# Swapping side chains on a minibinder for a Dorea nuclease domain

The target is a MobA/VirD2-like nuclease domain-containing protein from Dorea.

Target sequence: MSNILIKIVNDDYTNDSSIANMINYIYRTKNCKSKQTEALPIHAYGILTVPPTYASLINDFQAVYISANPENSSRHIWHVIFSYNRSKISKKFRNCIDVIAGSIGLVYPTCYAYHFDSNHIHCHMVISATPFLPAPEPLTGMNLANYITIKMNSSGFTFDINDEGGFLNV

Starting binder sequence: LSKEESELYSAYLKRAGDLEDEVMEKLAKVESGSDEEKELVAEYHRKSKEAYDSFTADFSAASAK

Predicted starting complex, target first:
Amino acid sequence: MSNILIKIVNDDYTNDSSIANMINYIYRTKNCKSKQTEALPIHAYGILTVPPTYASLINDFQAVYISANPENSSRHIWHVIFSYNRSKISKKFRNCIDVIAGSIGLVYPTCYAYHFDSNHIHCHMVISATPFLPAPEPLTGMNLANYITIKMNSSGFTFDINDEGGFLNV
Amino acid sequence: LSKEESELYSAYLKRAGDLEDEVMEKLAKVESGSDEEKELVAEYHRKSKEAYDSFTADFSAASAK
Repeated sequence: MSNILIKIVNDDYTNDSSIANMINYIYRTKNCKSKQTEALPIHAYGILTVPPTYASLINDFQAVYISANPENSSRHIWHVIFSYNRSKISKKFRNCIDVIAGSIGLVYPTCYAYHFDSNHIHCHMVISATPFLPAPEPLTGMNLANYITIKMNSSGFTFDINDEGGFLNV
Repeated sequence: LSKEESELYSAYLKRAGDLEDEVMEKLAKVESGSDEEKELVAEYHRKSKEAYDSFTADFSAASAK
């Protein structure tokens, strides 16, 4: 069994509230029951506002989306969950996560956060489905999964990856 | 950003990253569901909020100059 499971969430995220709901969820601003969730560190690339706030992060994602999708009916985001066994914590793995986000963030607004509420550590990564620079092809679940696989393999990690709608990682 | 603003933000990012590294390293050595886990996560959230609030205050003061 690999210590790493990577899940591309199979939701279409076509709702106008998808960006705000997901960013609030991963930074725990929406589901805070007496917790101080606004203090979760923002890891973000491909954004306009520096230093970012949770609100400015949402606004920056929305601005890119609307500029290219005025009909507001296309997918807003991809949501990727990296789960790893916390007894196998590696700075190499965390650097790999940051490199993946930074590389995607050269073209697509991207952010992520770590959650510590289970036996595994979860990294929630949110990727705009809309680029702010020309991209040679649309960002799909398949080519996102392929990119993540290449980066994880080149870093020497053993992992499983799937999306909820498509394929089992071999 | 001014030089002061950039230095404050860079220092905050380093502090926040160090806090993430610390909690992850400590959690690797603690049993899931234990009181030690709950204390580590609570301490991490408290320290992260302190770092963010201090940064926000200092950044606001620098921006007002």

The 65-residue binder lays two helices across the site. Its Met24 sits among target Ile89, Arg94, Tyr114, Phe116 and Ile121, and its Val23, Leu27 and Tyr44 also meet Phe116. Binder Glu20 hydrogen-bonds to target His43, while binder Asp21 forms a salt bridge with target Arg94. Farther along, binder Tyr9, Phe55 and Phe59 gather around a target loop made of Val50, Pro51 and Pro52.

All structures and effects described here come from computer prediction, with nothing measured. Each mutant is built from, and compared with, the best design so far, called the incumbent.

## L1I, D21H and A28R

If L1I, D21H and A28R are introduced, the predicted verdict for binding is severe impairment. The mutant cannot be placed reliably, so only the old contacts offer clues. His21 gives up the negative charge that pairs with target Arg94, and Arg28 brings a long, positive side chain to the spot beside target Ser87. Both plausibly suit this basic region poorly. The starting design stays.

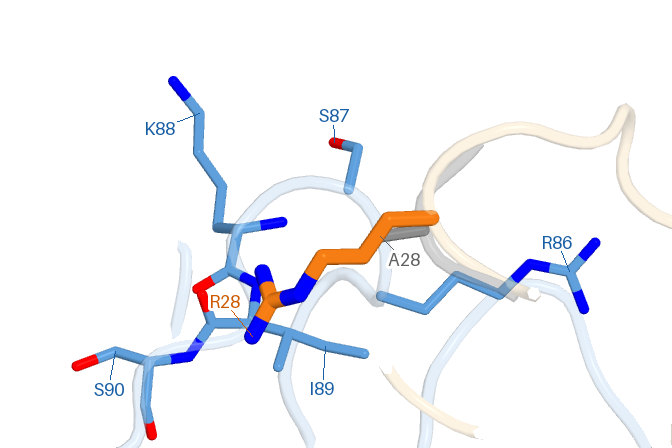
A28R laid onto the incumbent's pose near target Arg86 and Ser87, with the old side chain gray, the new one orange and target residues blue. Only one of the repeated predictions is pictured each time, with dashes for its possible hydrogen bonds; the text counts only contacts that most of the models share.

## Y9I, Y44E and K49Y

The model's output for Y9I, Y44E and K49Y is greatly impaired binding, with no dependable pose. The binder loses the rings that rest on the target's Pro51 loop and Phe116, and gains one beside target Ala39. Lost aromatic packing is a likely cause, though no swap is tested alone. None is kept.

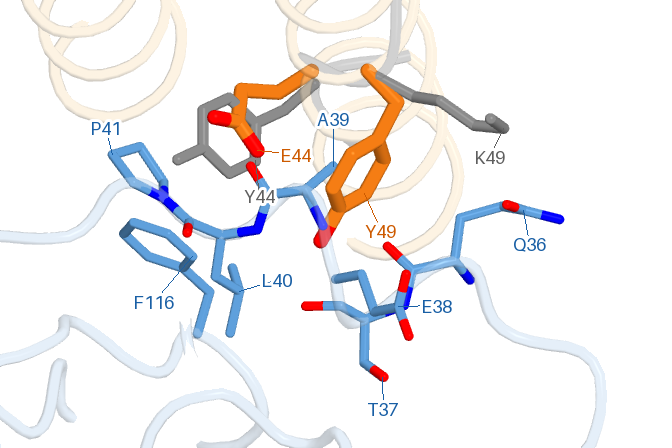
K49Y and Y44E on the incumbent's pose, with target Ala39 and Phe116.

## L1I, E20T and K49I

Once L1I, E20T and K49I are made, the binder is expected to grip far more loosely than the incumbent. Its placement is uncertain. Threonine is probably too short to replace Glu20's hydrogen bond to target His43, and both Thr20 and Ile49 branch close to the binder's backbone, which helices tend to disfavor. The incumbent holds.

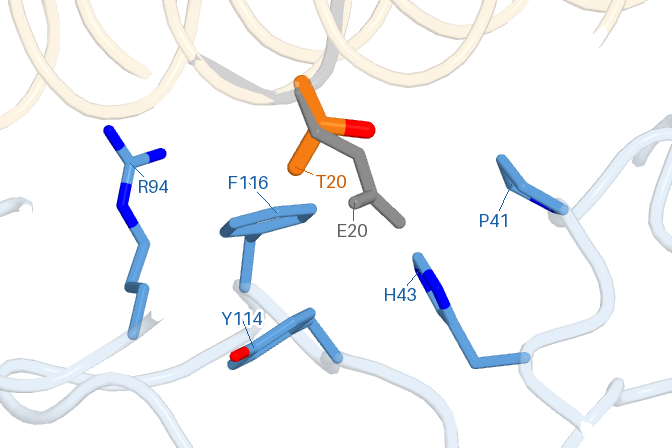
E20T on the incumbent's pose, with target Pro41, His43 and Tyr114.

## V23L, S32P and S48M

For V23L, S32P and S48M, the computed binding verdict is strongly unfavorable, and no clear arrangement emerges. In the incumbent, Val23 lies against target Phe116, Ser32 meets target Asn119, and Ser48 grazes target Ala39. Leucine might crowd Phe116, but these contacts do not settle the cause. The mutant is dropped.

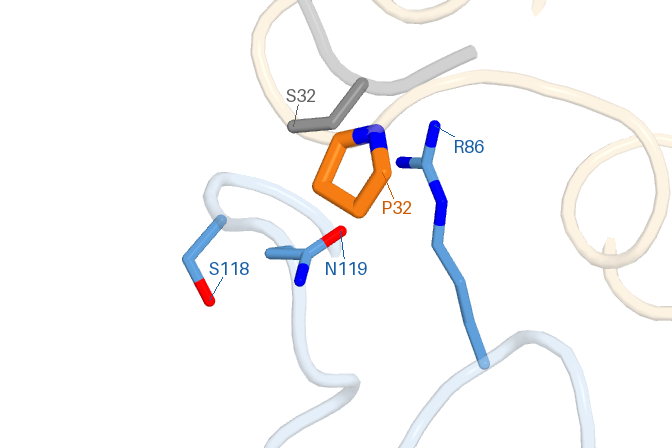
S32P on the incumbent's pose, with target Arg86, Ser118 and Asn119.

## G17N, M24F and G33N

If G17N, M24F and G33N are introduced, the prediction is improved binding. Binder Phe24 meets the same pocket residues as methionine, and its ring may suit target Tyr114 and Phe116. Where neither glycine has a steady partner, Asn33 hydrogen-bonds to target Asn119 and Asn17 brushes target Lys91. Despite some losses, including binder Val30's backbone bond to target Arg86, this mutant becomes the incumbent.

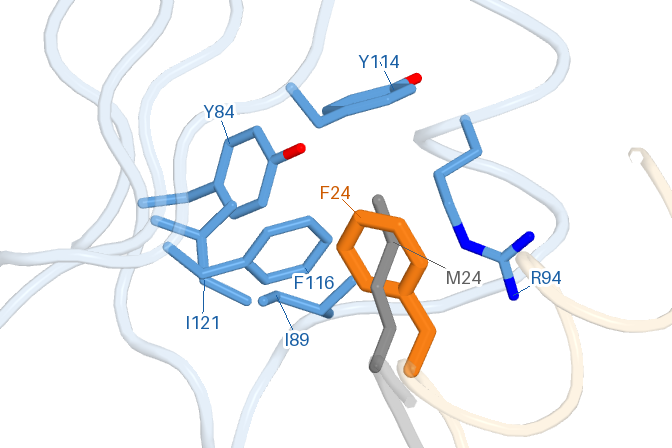
M24F among target Ile89, Arg94, Tyr114, Phe116 and Ile121.

## E20W, N33M and Y44M

Modelling E20W, N33M and Y44M returns greatly impaired binding. No trustworthy pose is found. The swaps remove the groups that hydrogen-bond to target His43 and Asn119, along with a ring against target Phe116, and the nonpolar replacements apparently cannot compensate. All are discarded.

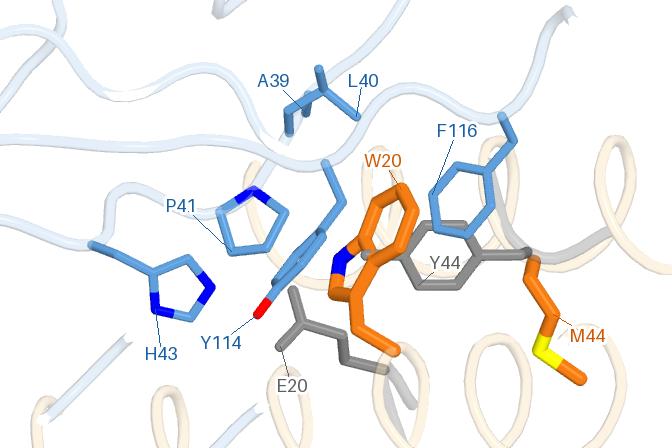
E20W and Y44M on the incumbent's pose, with target His43, Tyr114 and Phe116.

## F24D, L27I and Y44W

Once F24D, L27I and Y44W are made, the predicted grip is far looser than the incumbent's. The binder shifts to another pose, where Asp24 forms a salt bridge with target Lys88 and bonds to the backbone of target Lys91. Binder Ile27 and Trp44 leave target Phe116 and also meet Lys88. The cost of burying a charge in the largely nonpolar pocket may drive the move. The incumbent remains.

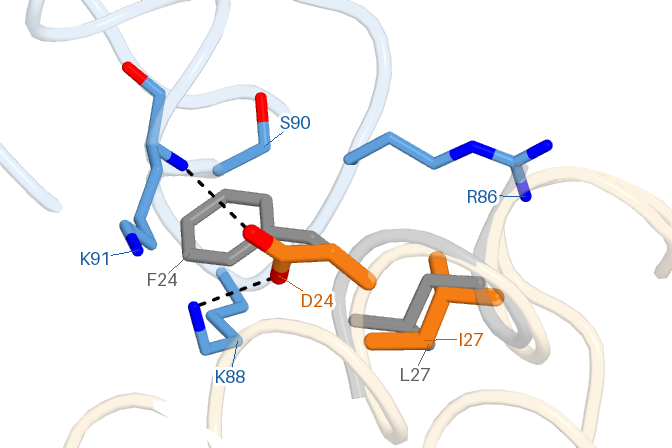
F24D and L27I near target Arg86, Lys88 and Lys91, with the incumbent laid onto the mutant's pose.

## A11G, F24M and Y52E

For A11G, F24M and Y52E, the predicted binding verdict is neutral. Binder Met24 keeps phenylalanine's pocket partners, suggesting that a ring is not essential. Position 11 has no steady contact either way, and Glu52 trades packing on target Ala39 for a faint touch on target Tyr54. A new bond from binder Asn17 to target Arg94 may offset losses elsewhere. The swaps are not carried forward.

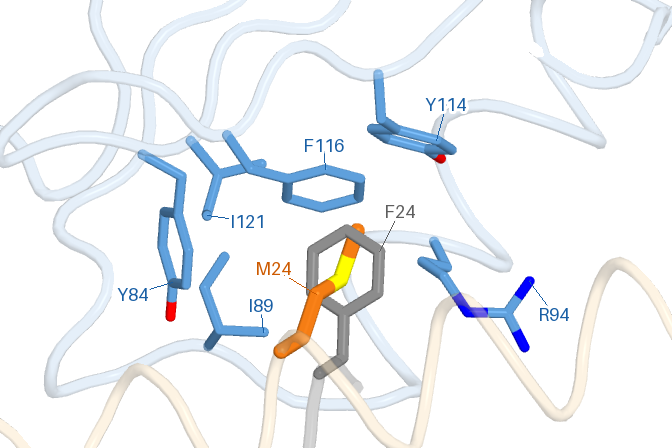
F24M among target Ile89, Tyr114, Phe116 and Ile121.

## D21Q, F24G and S48I

If D21Q, F24G and S48I are introduced, severe impairment of binding is expected. The pose is unresolved, but Gln21 cannot keep the salt bridges to target Lys91 and Arg94, Gly24 has no side chain to fill the pocket, and Ile48 lacks serine's hydroxyl for bonding to the backbone of target Ala39. Any of these could matter, and the incumbent stands.

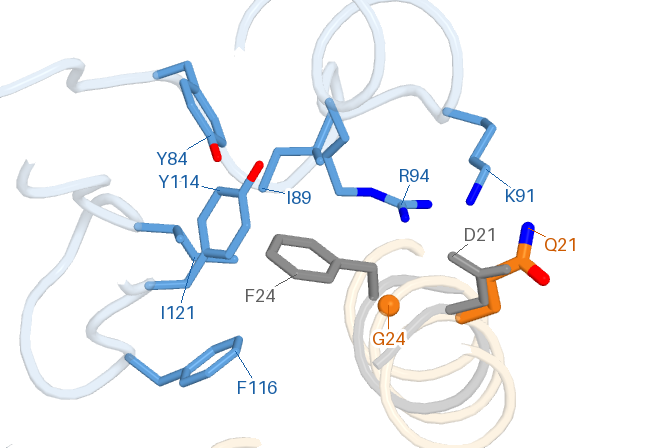
F24G and D21Q on the incumbent's pose, with target Lys91, Arg94 and Phe116.

## N17R, D21E and F24N

The model's output for N17R, D21E and F24N is much weaker binding, without a reliable placement. Binder Glu21 preserves the negative charge, so suspicion falls more on small, polar Asn24 in the pocket and on positive Arg17 near target Lys91. The mutant is set aside.

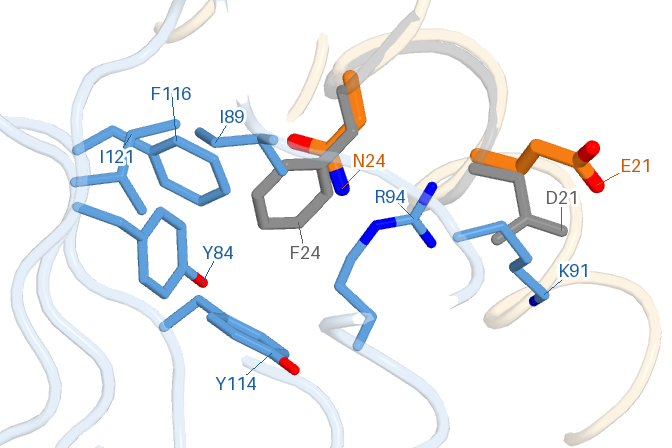
F24N and D21E on the incumbent's pose, with target Lys91, Arg94 and Tyr114.

## Y9W, F24V and S48F

Once Y9W, F24V and S48F are made, the binder is predicted to grip more loosely than the incumbent. Its Val24 reaches target Ile89 and Phe116 but loses Arg94, Tyr114 and Ile121. Binder Trp9 adds target Pro52, and Phe48 settles on target Leu40, Pro41 and Phe116 as binder Tyr44 loses that ring. An underfilled pocket may outweigh the added packing. Nothing is kept.

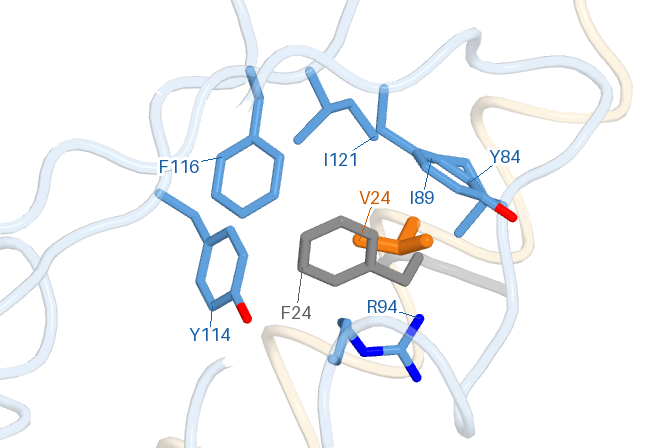
F24V with target Ile89, Tyr114, Phe116 and Ile121.

## L1P, N17E and E20P

For L1P, N17E and E20P, the modelled binding verdict is strongly unfavorable, with no convincing pose. Pro20 removes the side chain serving target His43 and Tyr114 and, lacking a backbone NH, probably distorts the binder's first helix. The other swaps alter residues near target Pro51 and Lys91, with unknown effect. The incumbent is unchanged.

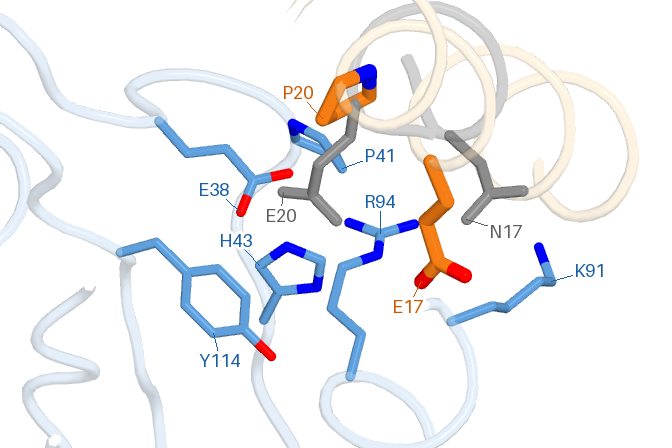
E20P and N17E with target His43, Lys91 and Tyr114.

## F24D, A28Y and K49T

If F24D, A28Y and K49T are introduced, the computed verdict is a large loss of binding. The binder finds no settled position. Aspartate again seems a poor match for the pocket, although bulky Tyr28 near target Ser87 and the shorter Thr49 near target Ala39 may contribute. The swaps are rejected.

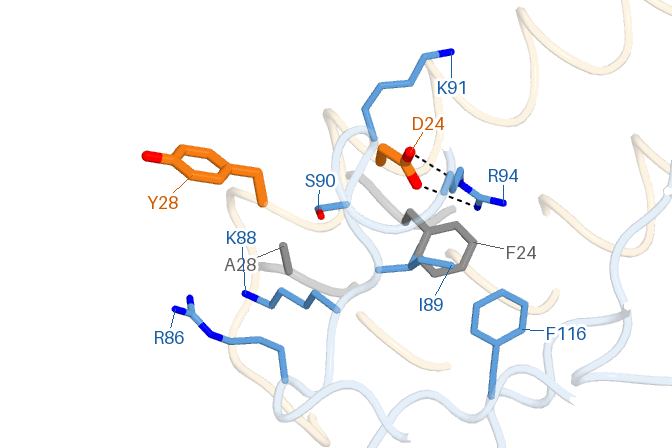
F24D and A28Y with target Ile89, Arg94 and Phe116.

## N17M, E37V and S48R

Modelling N17M, E37V and S48R gives greatly impaired binding. Binder Arg48 lies on target Pro41 in place of serine's bond to target Ala39, while binder Met17 and Val37 make little or no contact. Binder Asn33 also loses its bond to target Asn119. A charge beside nonpolar Pro41 may be costly, but the contacts do not fully explain so large a drop. The incumbent stays.

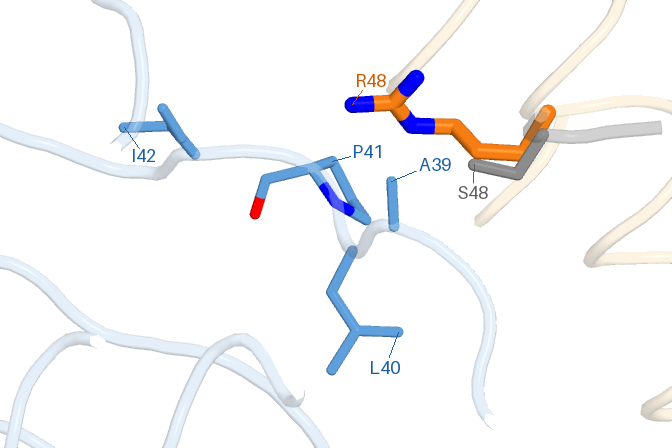
S48R beside target Ala39, Leu40 and Pro41.

## E20M, F24Q and F59W

Once E20M, F24Q and F59W are made, the expected grip is about as tight as the incumbent's. Binder Gln24 retains only target Ile89, but Met20 gives up the bond to target His43 and spreads over target Arg94, Tyr114 and Phe116. It may thus take over part of phenylalanine's job from one helical turn away. Binder Trp59 still covers target Pro51. The incumbent is retained.

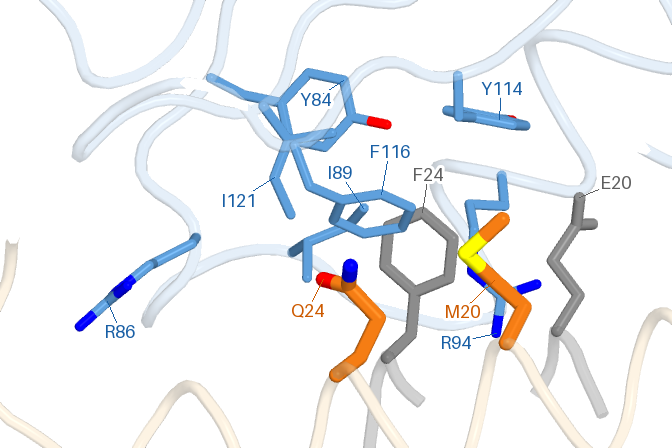
F24Q and E20M with target Ile89, Arg94, Tyr114 and Phe116.

## Y9W, S32P and S48M

For Y9W, S32P and S48M, the predicted binding verdict is favorable. The broader ring of binder Trp9 extends from target Val50 and Pro51 to Pro52, and aromatic faces generally pack well on proline. Met48 exchanges serine's hydrogen bond for nonpolar contact with target Pro41, while binder Pro32 has no steady partner. This mutant becomes the incumbent. The earlier poor showing of S32P and S48M now casts suspicion on V23L, though the background differs.

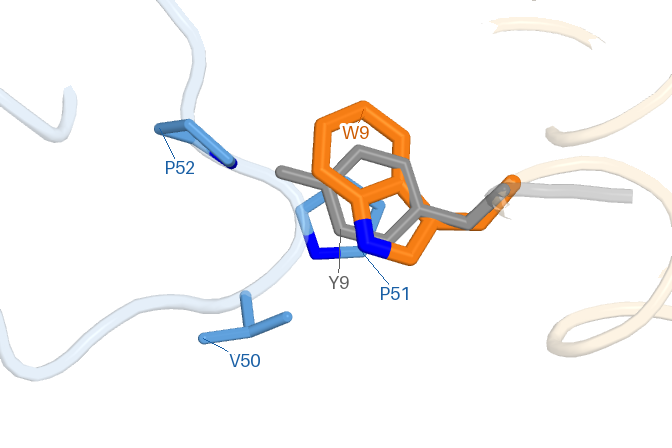
Y9W against target Val50, Pro51 and Pro52.

## W9Y, M48A and Y52E

If W9Y, M48A and Y52E are introduced, the prediction is impaired binding. Binder Tyr9 meets the same loop residues with a smaller ring, Ala48 no longer reaches target Pro41, and Glu52 only skims target Ala39 and Tyr54. Since Y52E also appears in a neutral mutant, reduced packing at positions 9 and 48 is the likelier cause. The incumbent holds.

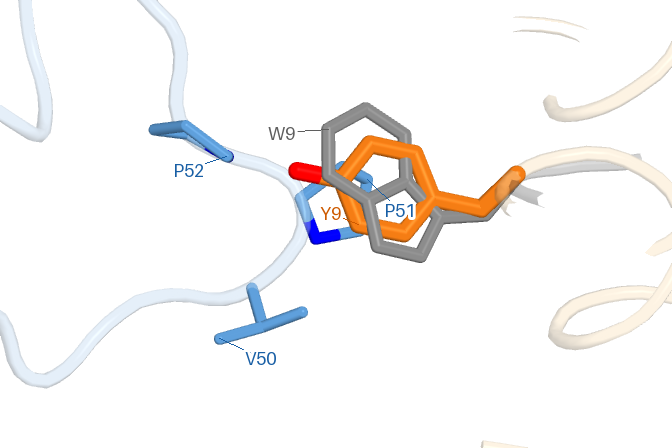
W9Y against target Val50, Pro51 and Pro52.

## L1M, A28G and E37S

The model's output for L1M, A28G and E37S is improved binding. Binder Ser37 hydrogen-bonds to target Arg86, where the incumbent's glutamate has no steady contact. Met1 keeps leucine's place on target Pro51, and Gly28 comes within grazing distance of target Arg86 and Ile89. Binder Asn17 and Glu20 also gain a hydrogen bond and a salt bridge, respectively, to target Arg94, so the smaller side chains may let the helices seat better. All three swaps are kept.

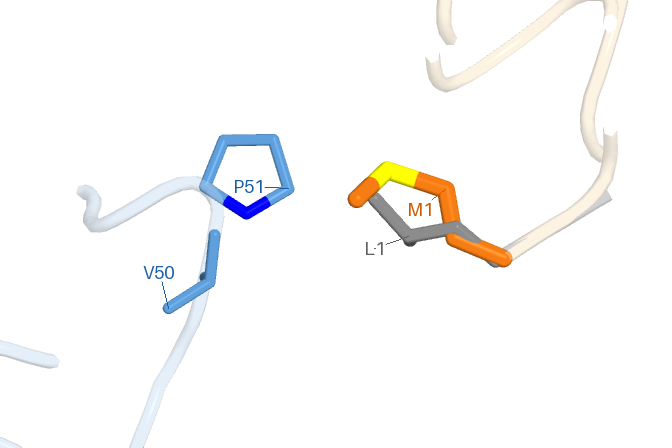
L1M beside target Val50 and Pro51.

## The resulting design

This last mutant is the best overall, with far better predicted binding than the start and a confidently modelled interface. It carries L1M, Y9W, G17N, M24F, A28G, S32P, G33N, E37S and S48M.

Final binder sequence: MSKEESELWSAYLKRANDLEDEVFEKLGKVEPNSDESKELVAEYHRKMKEAYDSFTADFSAASAK

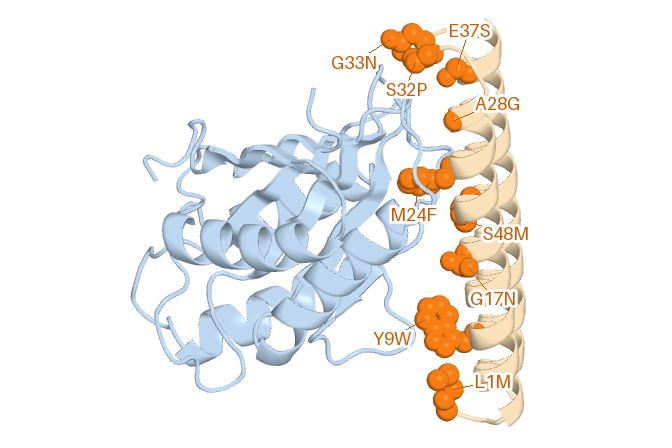
The whole final complex, with the target pale blue, the binder pale orange and side chains that differ from the start as orange spheres.

## What this target wants from a binder

Because the swaps come in groups, each preference is an inference. The predictions favor a large nonpolar side chain, phenylalanine or methionine, at binder position 24, facing target Tyr114, Phe116 and Ile121. Mutants with aspartate, asparagine, glycine or valine there all fare worse, while glutamine is tolerated in a mutant that also supplies Met20. Binder Val23, Leu27 and Tyr44 complete the packing around target Phe116 and appear worth keeping.

The target's prolines seem to want nonpolar cover, with binder Trp9, Phe55 and Phe59 around target Pro51 and binder Met48 on target Pro41. Among polar contacts, the predictions favor binder Asn17, Glu20 and Asp21 around target Arg94, with Glu20 also reaching target His43, plus binder Asn33 at target Asn119 and binder Ser37 at target Arg86.

The predictions argue against leaving the pocket underfilled or putting an acid in it, against threonine, tryptophan or proline at binder position 20, and against arginine at binder positions 17, 28 or 48.